Engineer: Every polar group buried at a binding site gives up its water, so a binder has to repay that cost with well-placed partners and a close fit. How can a nanobody manage this on a PadR family transcriptional regulator?

The target sequence is: MYLAKRDNGEDRWEAQLRKGALEMAILATLWQSKAYGLEIIRTLEERSQLVLAEGTIYPILSRLKEDAFLTSEWVEADAGHPRKYYALTKAGRERLQKMAEAWVDFSRNLSRLVAPVLSKKELPQ

The starting nanobody is: QVQLVETGGGLVQPGGSLRLSCTASGFTLSKYAMTWYRQAPGKQRELVAVIDNYDGDTNYTDSVRGRFTISRDNTKNMVYLQMNSLKPEDTAVYYCNVLFGGSWGQGTQVTVSS

Here is the predicted structure of the unmutated complex.
């Protein structure tokens, strides 16, 4: 499983970072409303710049459903072609809230740690 | 060459059963959600059943729910439709296809008649 458009193909650290956040990001796209897989992909790209292939998202959606964090429903759409919509369950909403709280704390603490590194352009010379 | 071939249709009495088969060639069936559609004379083709490729989740049109079962065998590149408790209203040509597929096979005729 991989994110499309990985820079260099050898940036293993960035790939692991994105992979670690991906489950939370997918659940977050469903907080306000149900969506089908391609809508989730588009929302991730638009709102978080996470580019995700179909071959990556559907196995994750299947596992989240198996773990009871999502439910799905086939809905007949335009021209009689059904679409499979995903929605958060109660357990999924609770899981997402815990993940988001943990992520915010984690990212805040790490940002504090790396802040001196990011001010490098102000060094004398 | 991509092909879908439907077989197993026939003439059956009301209350009877049939099992339709769909053989896929020229592509890997496990990569696609698969559907059965049907078309009765003078009517538009309508969805009957769908099966997802990732988790095997299924859905059916209301008129067949509880009577028909879609299934797949990815190792044989086949999709099936088990039809039980058949009614005259089920009389139609049945087609399998990939979800959003643009090409249709010949279909297989199912006729339910007393």
């Amino acid at each position: 499983m991989y994110l499309a458009k990985r820079d260099n193909g050898e940036d293993r650290w960035e790939a692991q970072l994105r992979k670690g956040a991906l489950e939370m990001a997918i659940l977050a796209t469903l907080w306000q409303s149900k969506a089908y897989g391609l809508e989730i992909i588009r929302t991730l790209e638009e709102r978080s710049q996470l580019v995700l292939a179909e071959g990556t998202i559907y196995p994750i959606l299947s596992r989240l459903k198996e773990d009871a964090f999502l439910t799905s429903e086939w809905v007949e759409a335009d021209a009689g072609h059904p679409r499979k919509y995903y929605a958060l369950t109660k357990a999924g909403r609770e899981r997402l809230q815990k993940m988001a709280e943990a992520w915010v704390d984690f990212s805040r603490n790490l940002s504090r740690l790396v802040a001196p590194v990011l001010s490098k352009k102000e060094l004398p010379q | 060459q991509v092909q879908l071939v439907e077989t197993g249709g026939g003439l059956v009495q009301p209350g009877g059963s049939l099992r339709l088969s769909c053989t896929a060639s020229g592509f890997t069936l496990s990569k696609y959600a698969m559907t059965w559609y049907r078309q009765a004379p003078g009517k538009q083709r309508e969805l009957v059943a769908v099966i997802d490729n990732y988790d095997g989740d299924t859905n059916y049109t209301d008129s067949v729910r509880g009577r028909f079962t879609i299934s797949r065998d990815n190792t044989k590149n086949m999709v099936y439709l088990q039809m039980n408790s058949l009614k005259p209203e089920d009389t139609a040509v049945y087609y399998c296809n990939v979800l959003f597929g643009g090409s249709w096979g010949q279909g297989t005729q199912v006729t339910v008649s007393s």

Analyst: The structures and binding effects discussed here may be plausible, but all are computed, not measured. Numbering runs sequentially along each chain, without an antibody scheme. Each design is compared with the parent, the best one so far. The first parent is the starting nanobody, which has no reliably predicted position on the target.

Engineer: What do Y54->F and D55->Y do in CDR2?

Analyst: The design ranks worse, and both are dropped. They remove a hydroxyl and a negative charge from the loop, but neither version docks convincingly, so contacts cannot explain the decline.

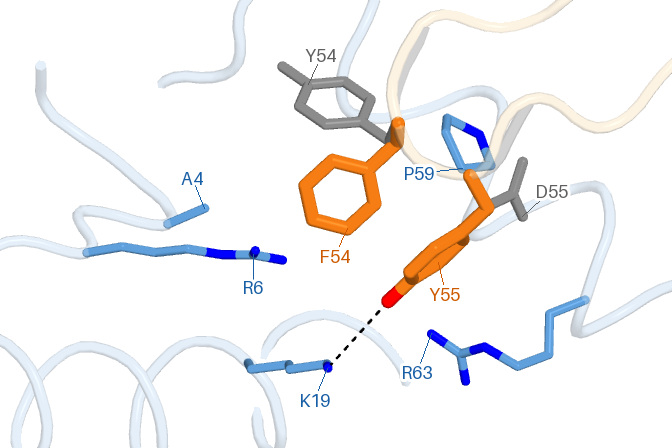
Y54->F and D55->Y near target A4, R6, K19, P59 and R63, with the old binder laid onto the new pose, old side chains gray, new ones orange and target residues blue. These views use one predicted model apiece and draw its polar contacts as dashes; the text follows the consensus of the predictions, so the two can differ.

Engineer: And F100->Y in CDR3?

Analyst: Computed binding goes up, making this the parent. A credible pose appears, with binder Y100 resting against target H81 and hydrogen bonding to the backbone of target P82. The added hydroxyl may help settle the loop while preserving its aromatic ring.

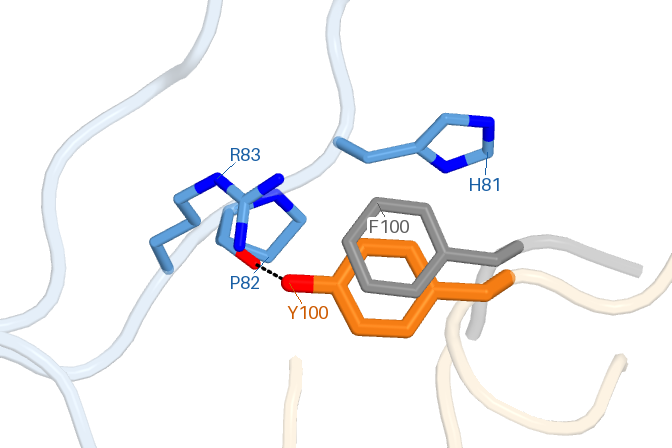
F100->Y with target H81, P82 and R83.

Engineer: What about T35->V in CDR1?

Analyst: It ranks about the same, so the parent keeps threonine. Binder T35 has no lasting target contact, and valine only grazes target P82. Exchanging a hydroxyl for a methyl apparently buries too little surface to matter here.

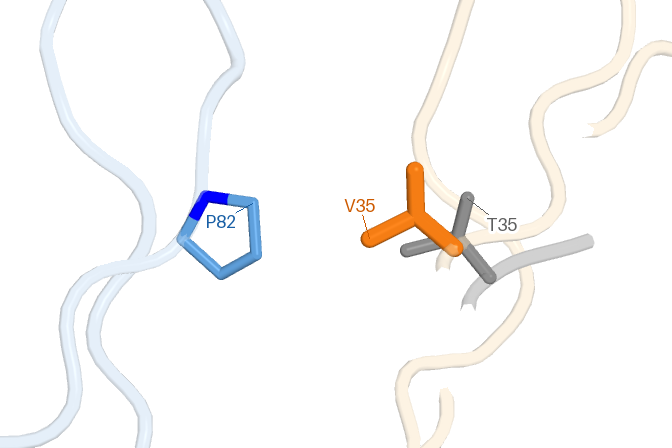
T35->V with target P82.

Engineer: How does N59->T in CDR2 fare with Y100->V?

Analyst: This design is predicted to bind more weakly and is set aside. In the parent, binder N59 lies against target W74, while binder Y100 engages target H81 and P82. With both replaced, the pose becomes uncertain. Short, branched side chains may not reach those partners, though neither mutation can be singled out.

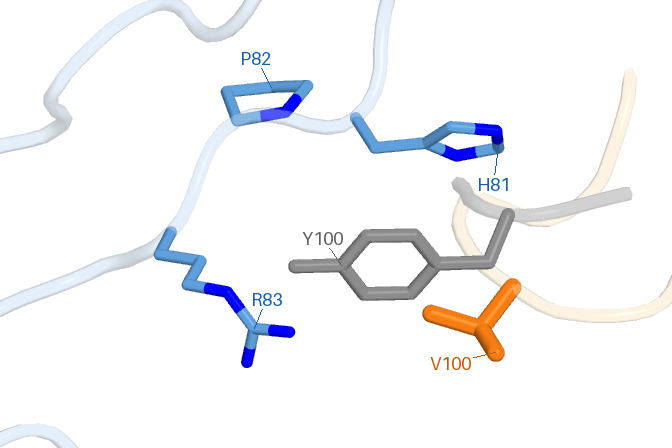
Y100->V with target H81, P82 and R83.

Engineer: What happens with L99->P in CDR3?

Analyst: Computed binding is essentially unchanged, and the parent stays. Leucine touches target W74 and P82, whereas proline meets target H81. Binder T35 gains contact with target P82, but binder Y54 leaves target P59, and binder Y100 loses its H81 packing and P82 hydrogen bond. The gains and losses seem to cancel.

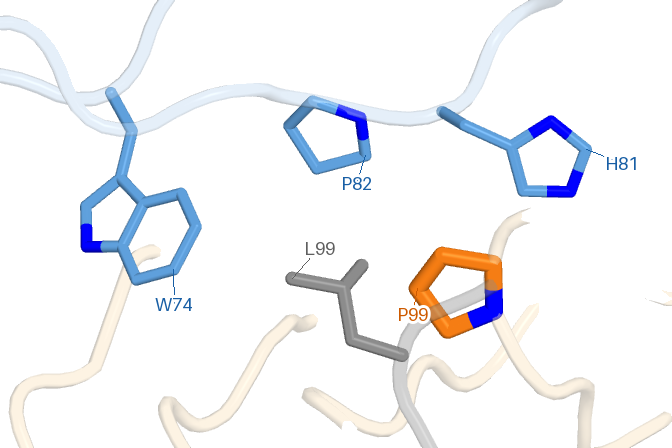
L99->P with target W74, H81 and P82.

Engineer: Suppose L99->P comes with L29->S and M34->S in CDR1?

Analyst: That design ranks far better, and all three mutations carry forward. Binder positions 29 and 34 have no steady hold on the target before or after, and proline only brushes target H81 and P82. However, binder Y32 now nestles against target Y58 and W74 and hydrogen bonds to the target P82 backbone, while binder Y100 loses its bond there. Since proline alone makes no difference, the serines probably matter, perhaps jointly with it. Replacing two bulky hydrophobic residues may let CDR1 reshape and present Y32.

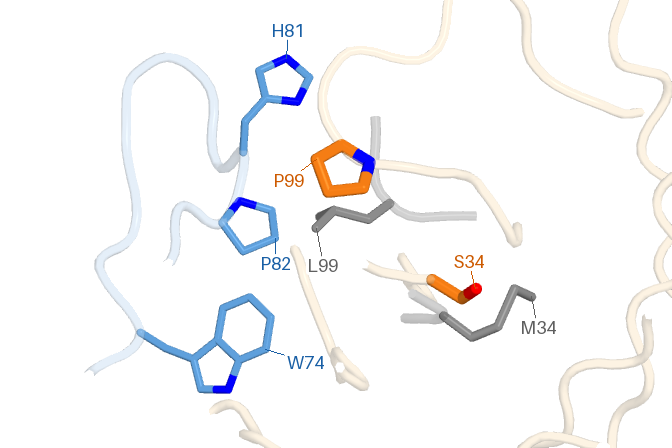
L99->P and M34->S with target W74, H81 and P82.

Engineer: What follows from S30->F in CDR1, plus D57->Y and N59->W in CDR2?

Analyst: Computed binding goes down sharply, so none is kept. In the parent, binder S30 skims target E54, G55 and Y58, binder D57 forms salt bridges with target K65 and K84, and binder N59 touches target W74. The variant has no dependable pose. Lost charge pairing or crowding by three large rings could be responsible.

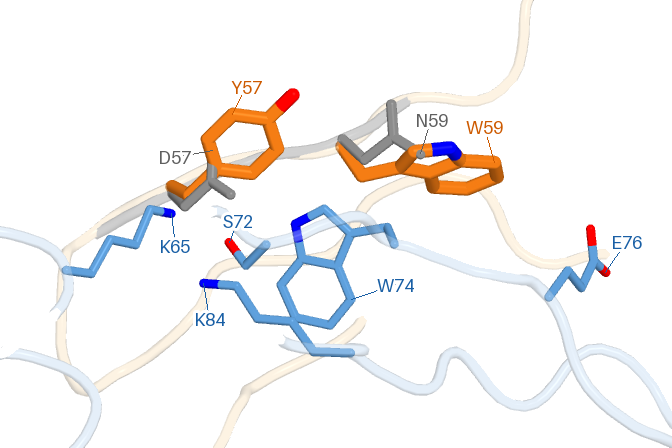
D57->Y and N59->W, laid onto the parent's pose, with target K65, S72, W74, E76 and K84.

Engineer: And T35->D, D57->Q and P99->Y together?

Analyst: They rank far worse than the parent, and the binder can no longer be placed with confidence. Aspartate puts a charge where binder T35 meets the nonpolar ring of target P82. Glutamine cannot reproduce the salt bridges of binder D57, and tyrosine adds bulk where proline lightly touches target H81 and P82. Any of these could contribute.

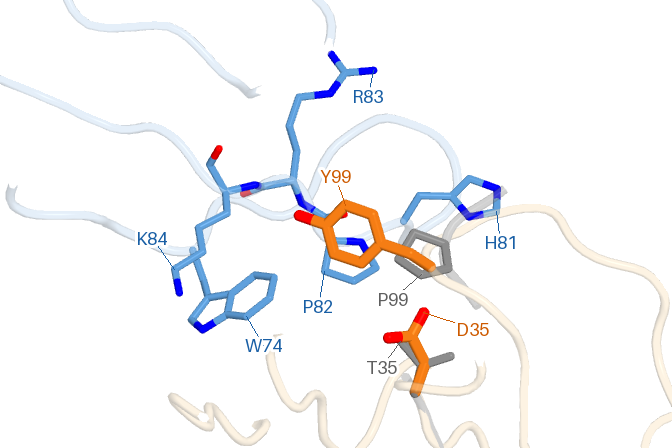
P99->Y and T35->D, laid onto the parent's pose, with target W74, H81, P82, R83 and K84.

Engineer: How about Y32->R and A33->V in CDR1, with T58->H in CDR2?

Analyst: The prediction is much weaker binding, so the parent stands. Arginine still lies against target Y58 but lacks tyrosine's contact with target W74 and its bond to the P82 backbone. Binder Y100 also lets go of target H81. Binder positions 33 and 58 keep their respective close and faint contacts with target W74. That makes the missing ring a suspect, although the mutations are not separated.

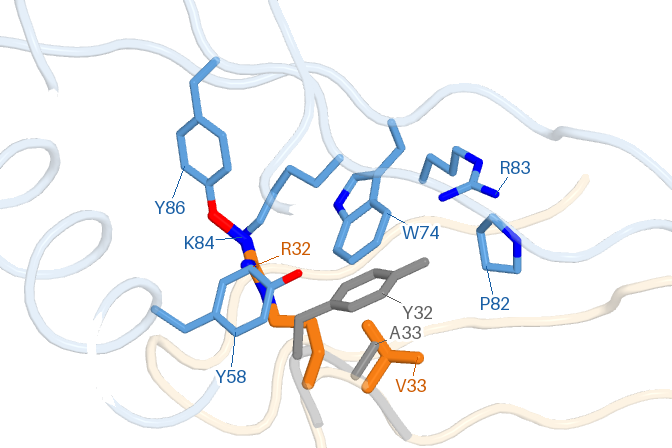
Y32->R and A33->V with target Y58, W74, P82, R83, K84 and Y86.

Engineer: What does D57->E do?

Analyst: It ranks far worse and is discarded. Glutamate retains the salt bridges to target K65 and K84, adding a hydrogen bond to target S72 and contact with W74, while binder D52 gains packing against target K84. Yet binder Y32 loses target W74 and P82, and the binder Y100 backbone loses its bond to target H81. One extra methylene appears to disturb the fit of the other loops, even with the charge preserved.

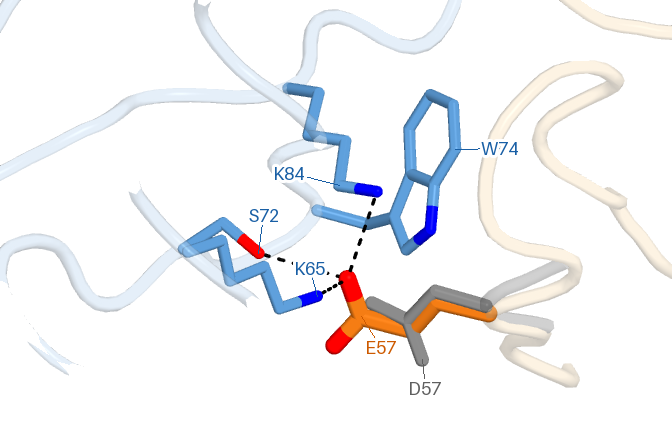
D57->E with target K65, S72, W74 and K84.

Engineer: And D57->Y by itself?

Analyst: Computed binding falls steeply, and aspartate stays. No reliable pose remains. A bulky, neutral ring cannot replace the salt bridges to target K65 and K84. Taken with glutamate, this suggests that the position needs both negative charge and short reach.

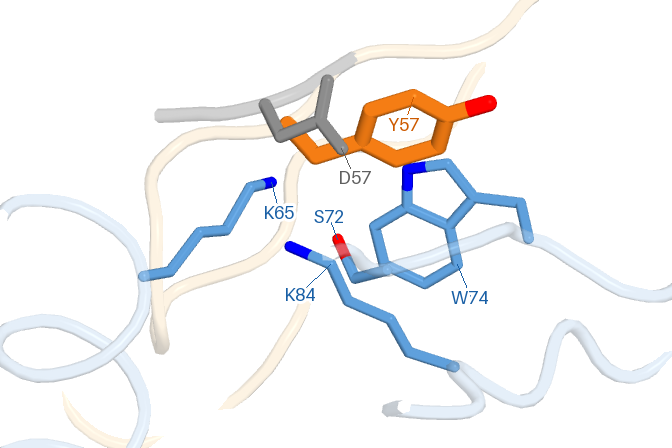
D57->Y, laid onto the parent's pose, with target K65, S72, W74 and K84.

Engineer: What about D55->Y alone?

Analyst: The design is predicted to bind much more weakly and is not kept. Binder D55 also pairs with target K65 and K84, and with tyrosine the docking becomes uncertain. The two lysines seem to favor a cluster of carboxylates.

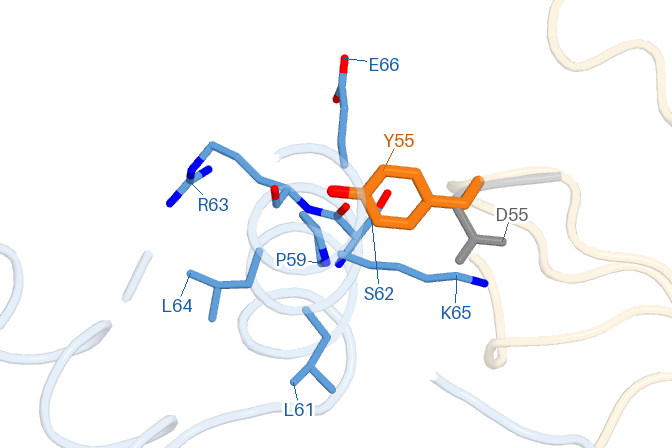
D55->Y, laid onto the parent's pose, with target residues including P59, S62 and K65.

Engineer: How does Y54->I compare?

Analyst: It ranks far worse, leaving the parent in place. Binder Y54 spans Y58 and P59 on a target helix, while isoleucine reaches only Y58. A new contact between binder framework residue L47 and target E76 evidently fails to compensate. A broad, flat ring probably covers this helix better than a branched chain.

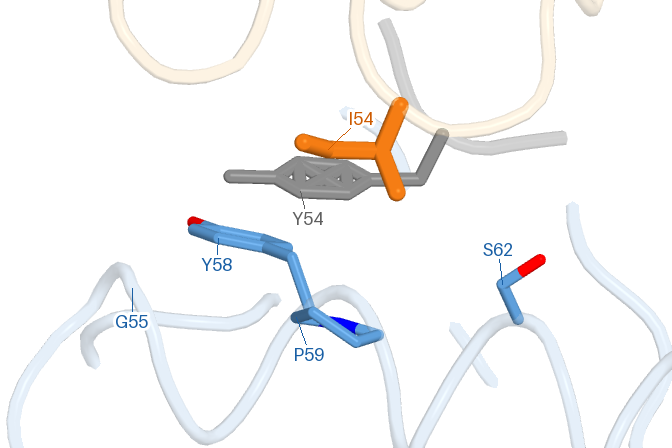
Y54->I with target G55, Y58, P59 and S62.

Engineer: What comes of K31->Y in CDR1 with P99->M?

Analyst: Computed binding goes down, and neither is adopted. Binder K31 just reaches target E54, whereas tyrosine finds no steady partner. Methionine presses against target P82, but binder T35 loses that residue and binder A33 loses target W74. The hydrogen bond from binder Y32 moves from the target backbone at P82 to K84. Methionine may displace its neighbors, although losing the lysine could also count.

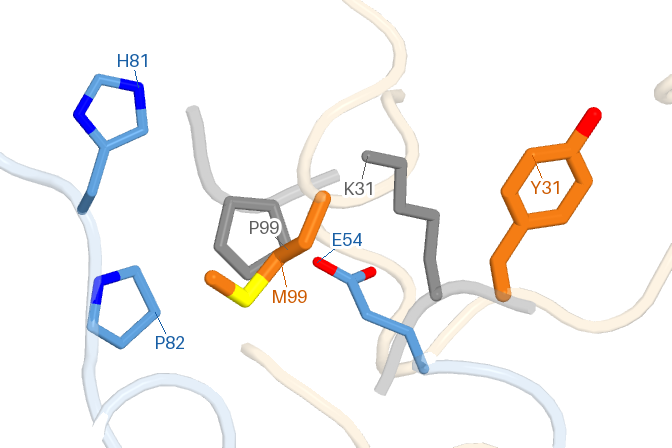
P99->M and K31->Y with target E54, H81 and P82.

Engineer: And S30->G and Y32->V, with D52->E in CDR2?

Analyst: That combination ranks far worse and is dropped, with no trustworthy pose. Glycine may loosen CDR1 where serine skims the target helix, and valine lacks the ring that spans target Y58 and W74. Glutamate lengthens binder residue 52, which in the parent lies against target W74 and forms a salt bridge with K84. This design cannot distinguish their effects.

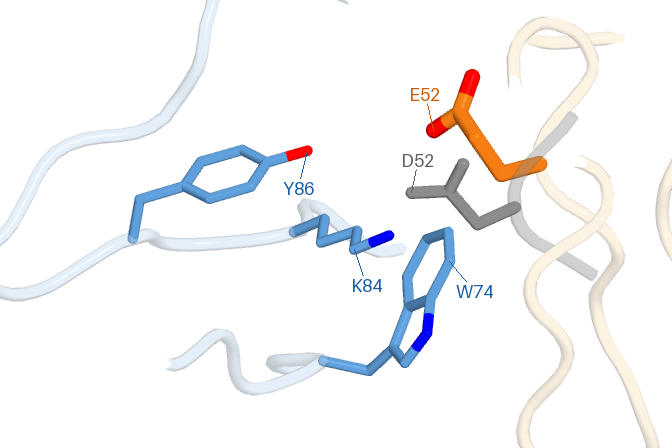
D52->E with target W74, K84 and Y86.

Engineer: What does D52->E do alone?

Analyst: It sends computed binding far down, so the parent keeps D52. This mutation is enough to leave the pose unresolved. As at binder position 57, the longer acid probably does not fit the spacing around target W74 and K84.

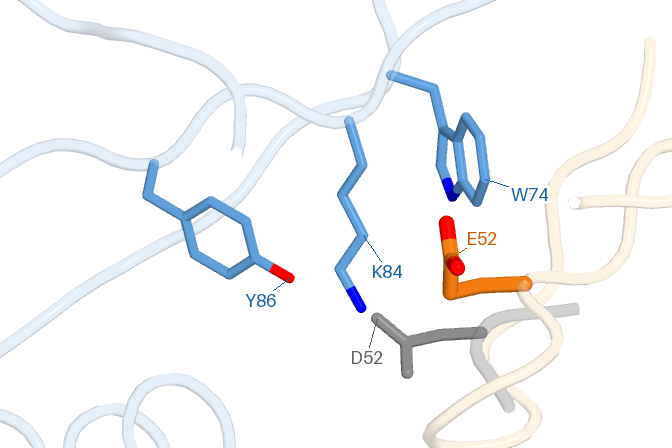
D52->E alone, with target W74, K84 and Y86.

Engineer: How do S30->T, Y32->I and Y54->R fare?

Analyst: Predicted binding is far weaker, and the parent remains. Arginine touches and hydrogen bonds to target Y58 but misses P59, while binder residues 30 and 32 have no lasting contacts. The pose shifts. Binder P99 settles against target H81, but binder D55 loses its bridge to target K65, binder D57 its packing on target K84, and binder Y100 its backbone bond to target H81. Removing both rings plausibly unseats the interface, though individual contributions are unclear.

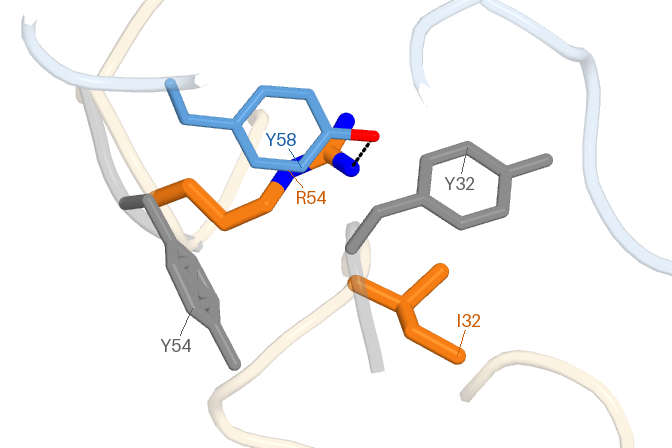
Y54->R and Y32->I with target Y58, the old binder laid onto the new pose.

Engineer: What about K31->R with T35->V?

Analyst: This design is predicted to bind more tightly, and both mutations are kept. Arginine turns lysine's faint contact with target E54 into a salt bridge, perhaps through its longer reach and broad charged group. Valine sits against target P82 as threonine does, offering a less polar surface. In the binder framework, Y37 trades a hydrogen bond to the target G80 backbone for packing and a hydrogen bond with target H81, and L47 meets target E76. T35->V alone is neutral in an earlier parent, which hints at arginine, but neither is isolated in this one.

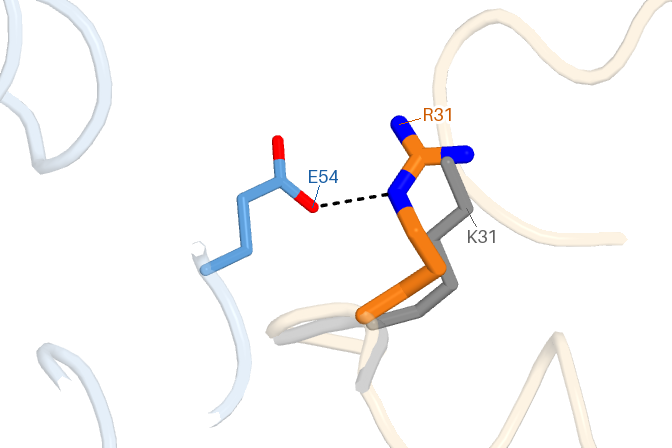
K31->R with target E54.

Engineer: Which design is best overall?

Analyst: That last one, which ranks far better than the start and has a confidently predicted interface. It carries L29->S, K31->R, M34->S, T35->V, L99->P and F100->Y.

Its sequence is: QVQLVETGGGLVQPGGSLRLSCTASGFTSSRYASVWYRQAPGKQRELVAVIDNYDGDTNYTDSVRGRFTISRDNTKNMVYLQMNSLKPEDTAVYYCNVPYGGSWGQGTQVTVSS

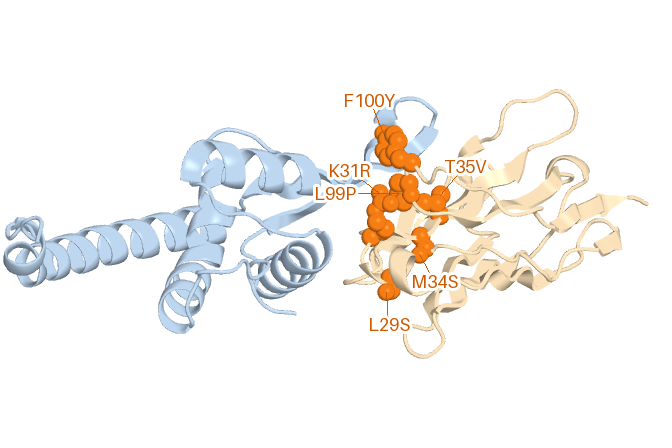
The whole final complex, with the target pale blue, the binder pale orange and side chains that differ from the start as orange spheres.

Engineer: So what does this target want from a binder?

Analyst: The predictions favor short acids in CDR2, with binder D52 facing target K84, and binder D55 and D57 facing both target K65 and K84. They also favor three binder tyrosines: Y32 against target Y58, W74 and the P82 backbone, Y54 across target Y58 and P59, and Y100 against target H81 and R83.

Around these, binder A33, V35, L47, V50, N59 and P99 cover target W74 and P82 with modest, mostly nonpolar side chains. Binder R31 pairs with target E54, and binder Y37 with target H81. Serines at binder positions 29 and 34, alongside P99, appear to help indirectly.

The predictions argue against lengthening the acids at binder positions 52 and 57, putting tyrosine at 55 or 57, or giving up the ring at 54. Less certainly, because those mutations come in combinations, they also disfavor removing the rings at 32 and 100. Matching the target's charge appears to pay only when side-chain length lets the aromatic contacts stay in place.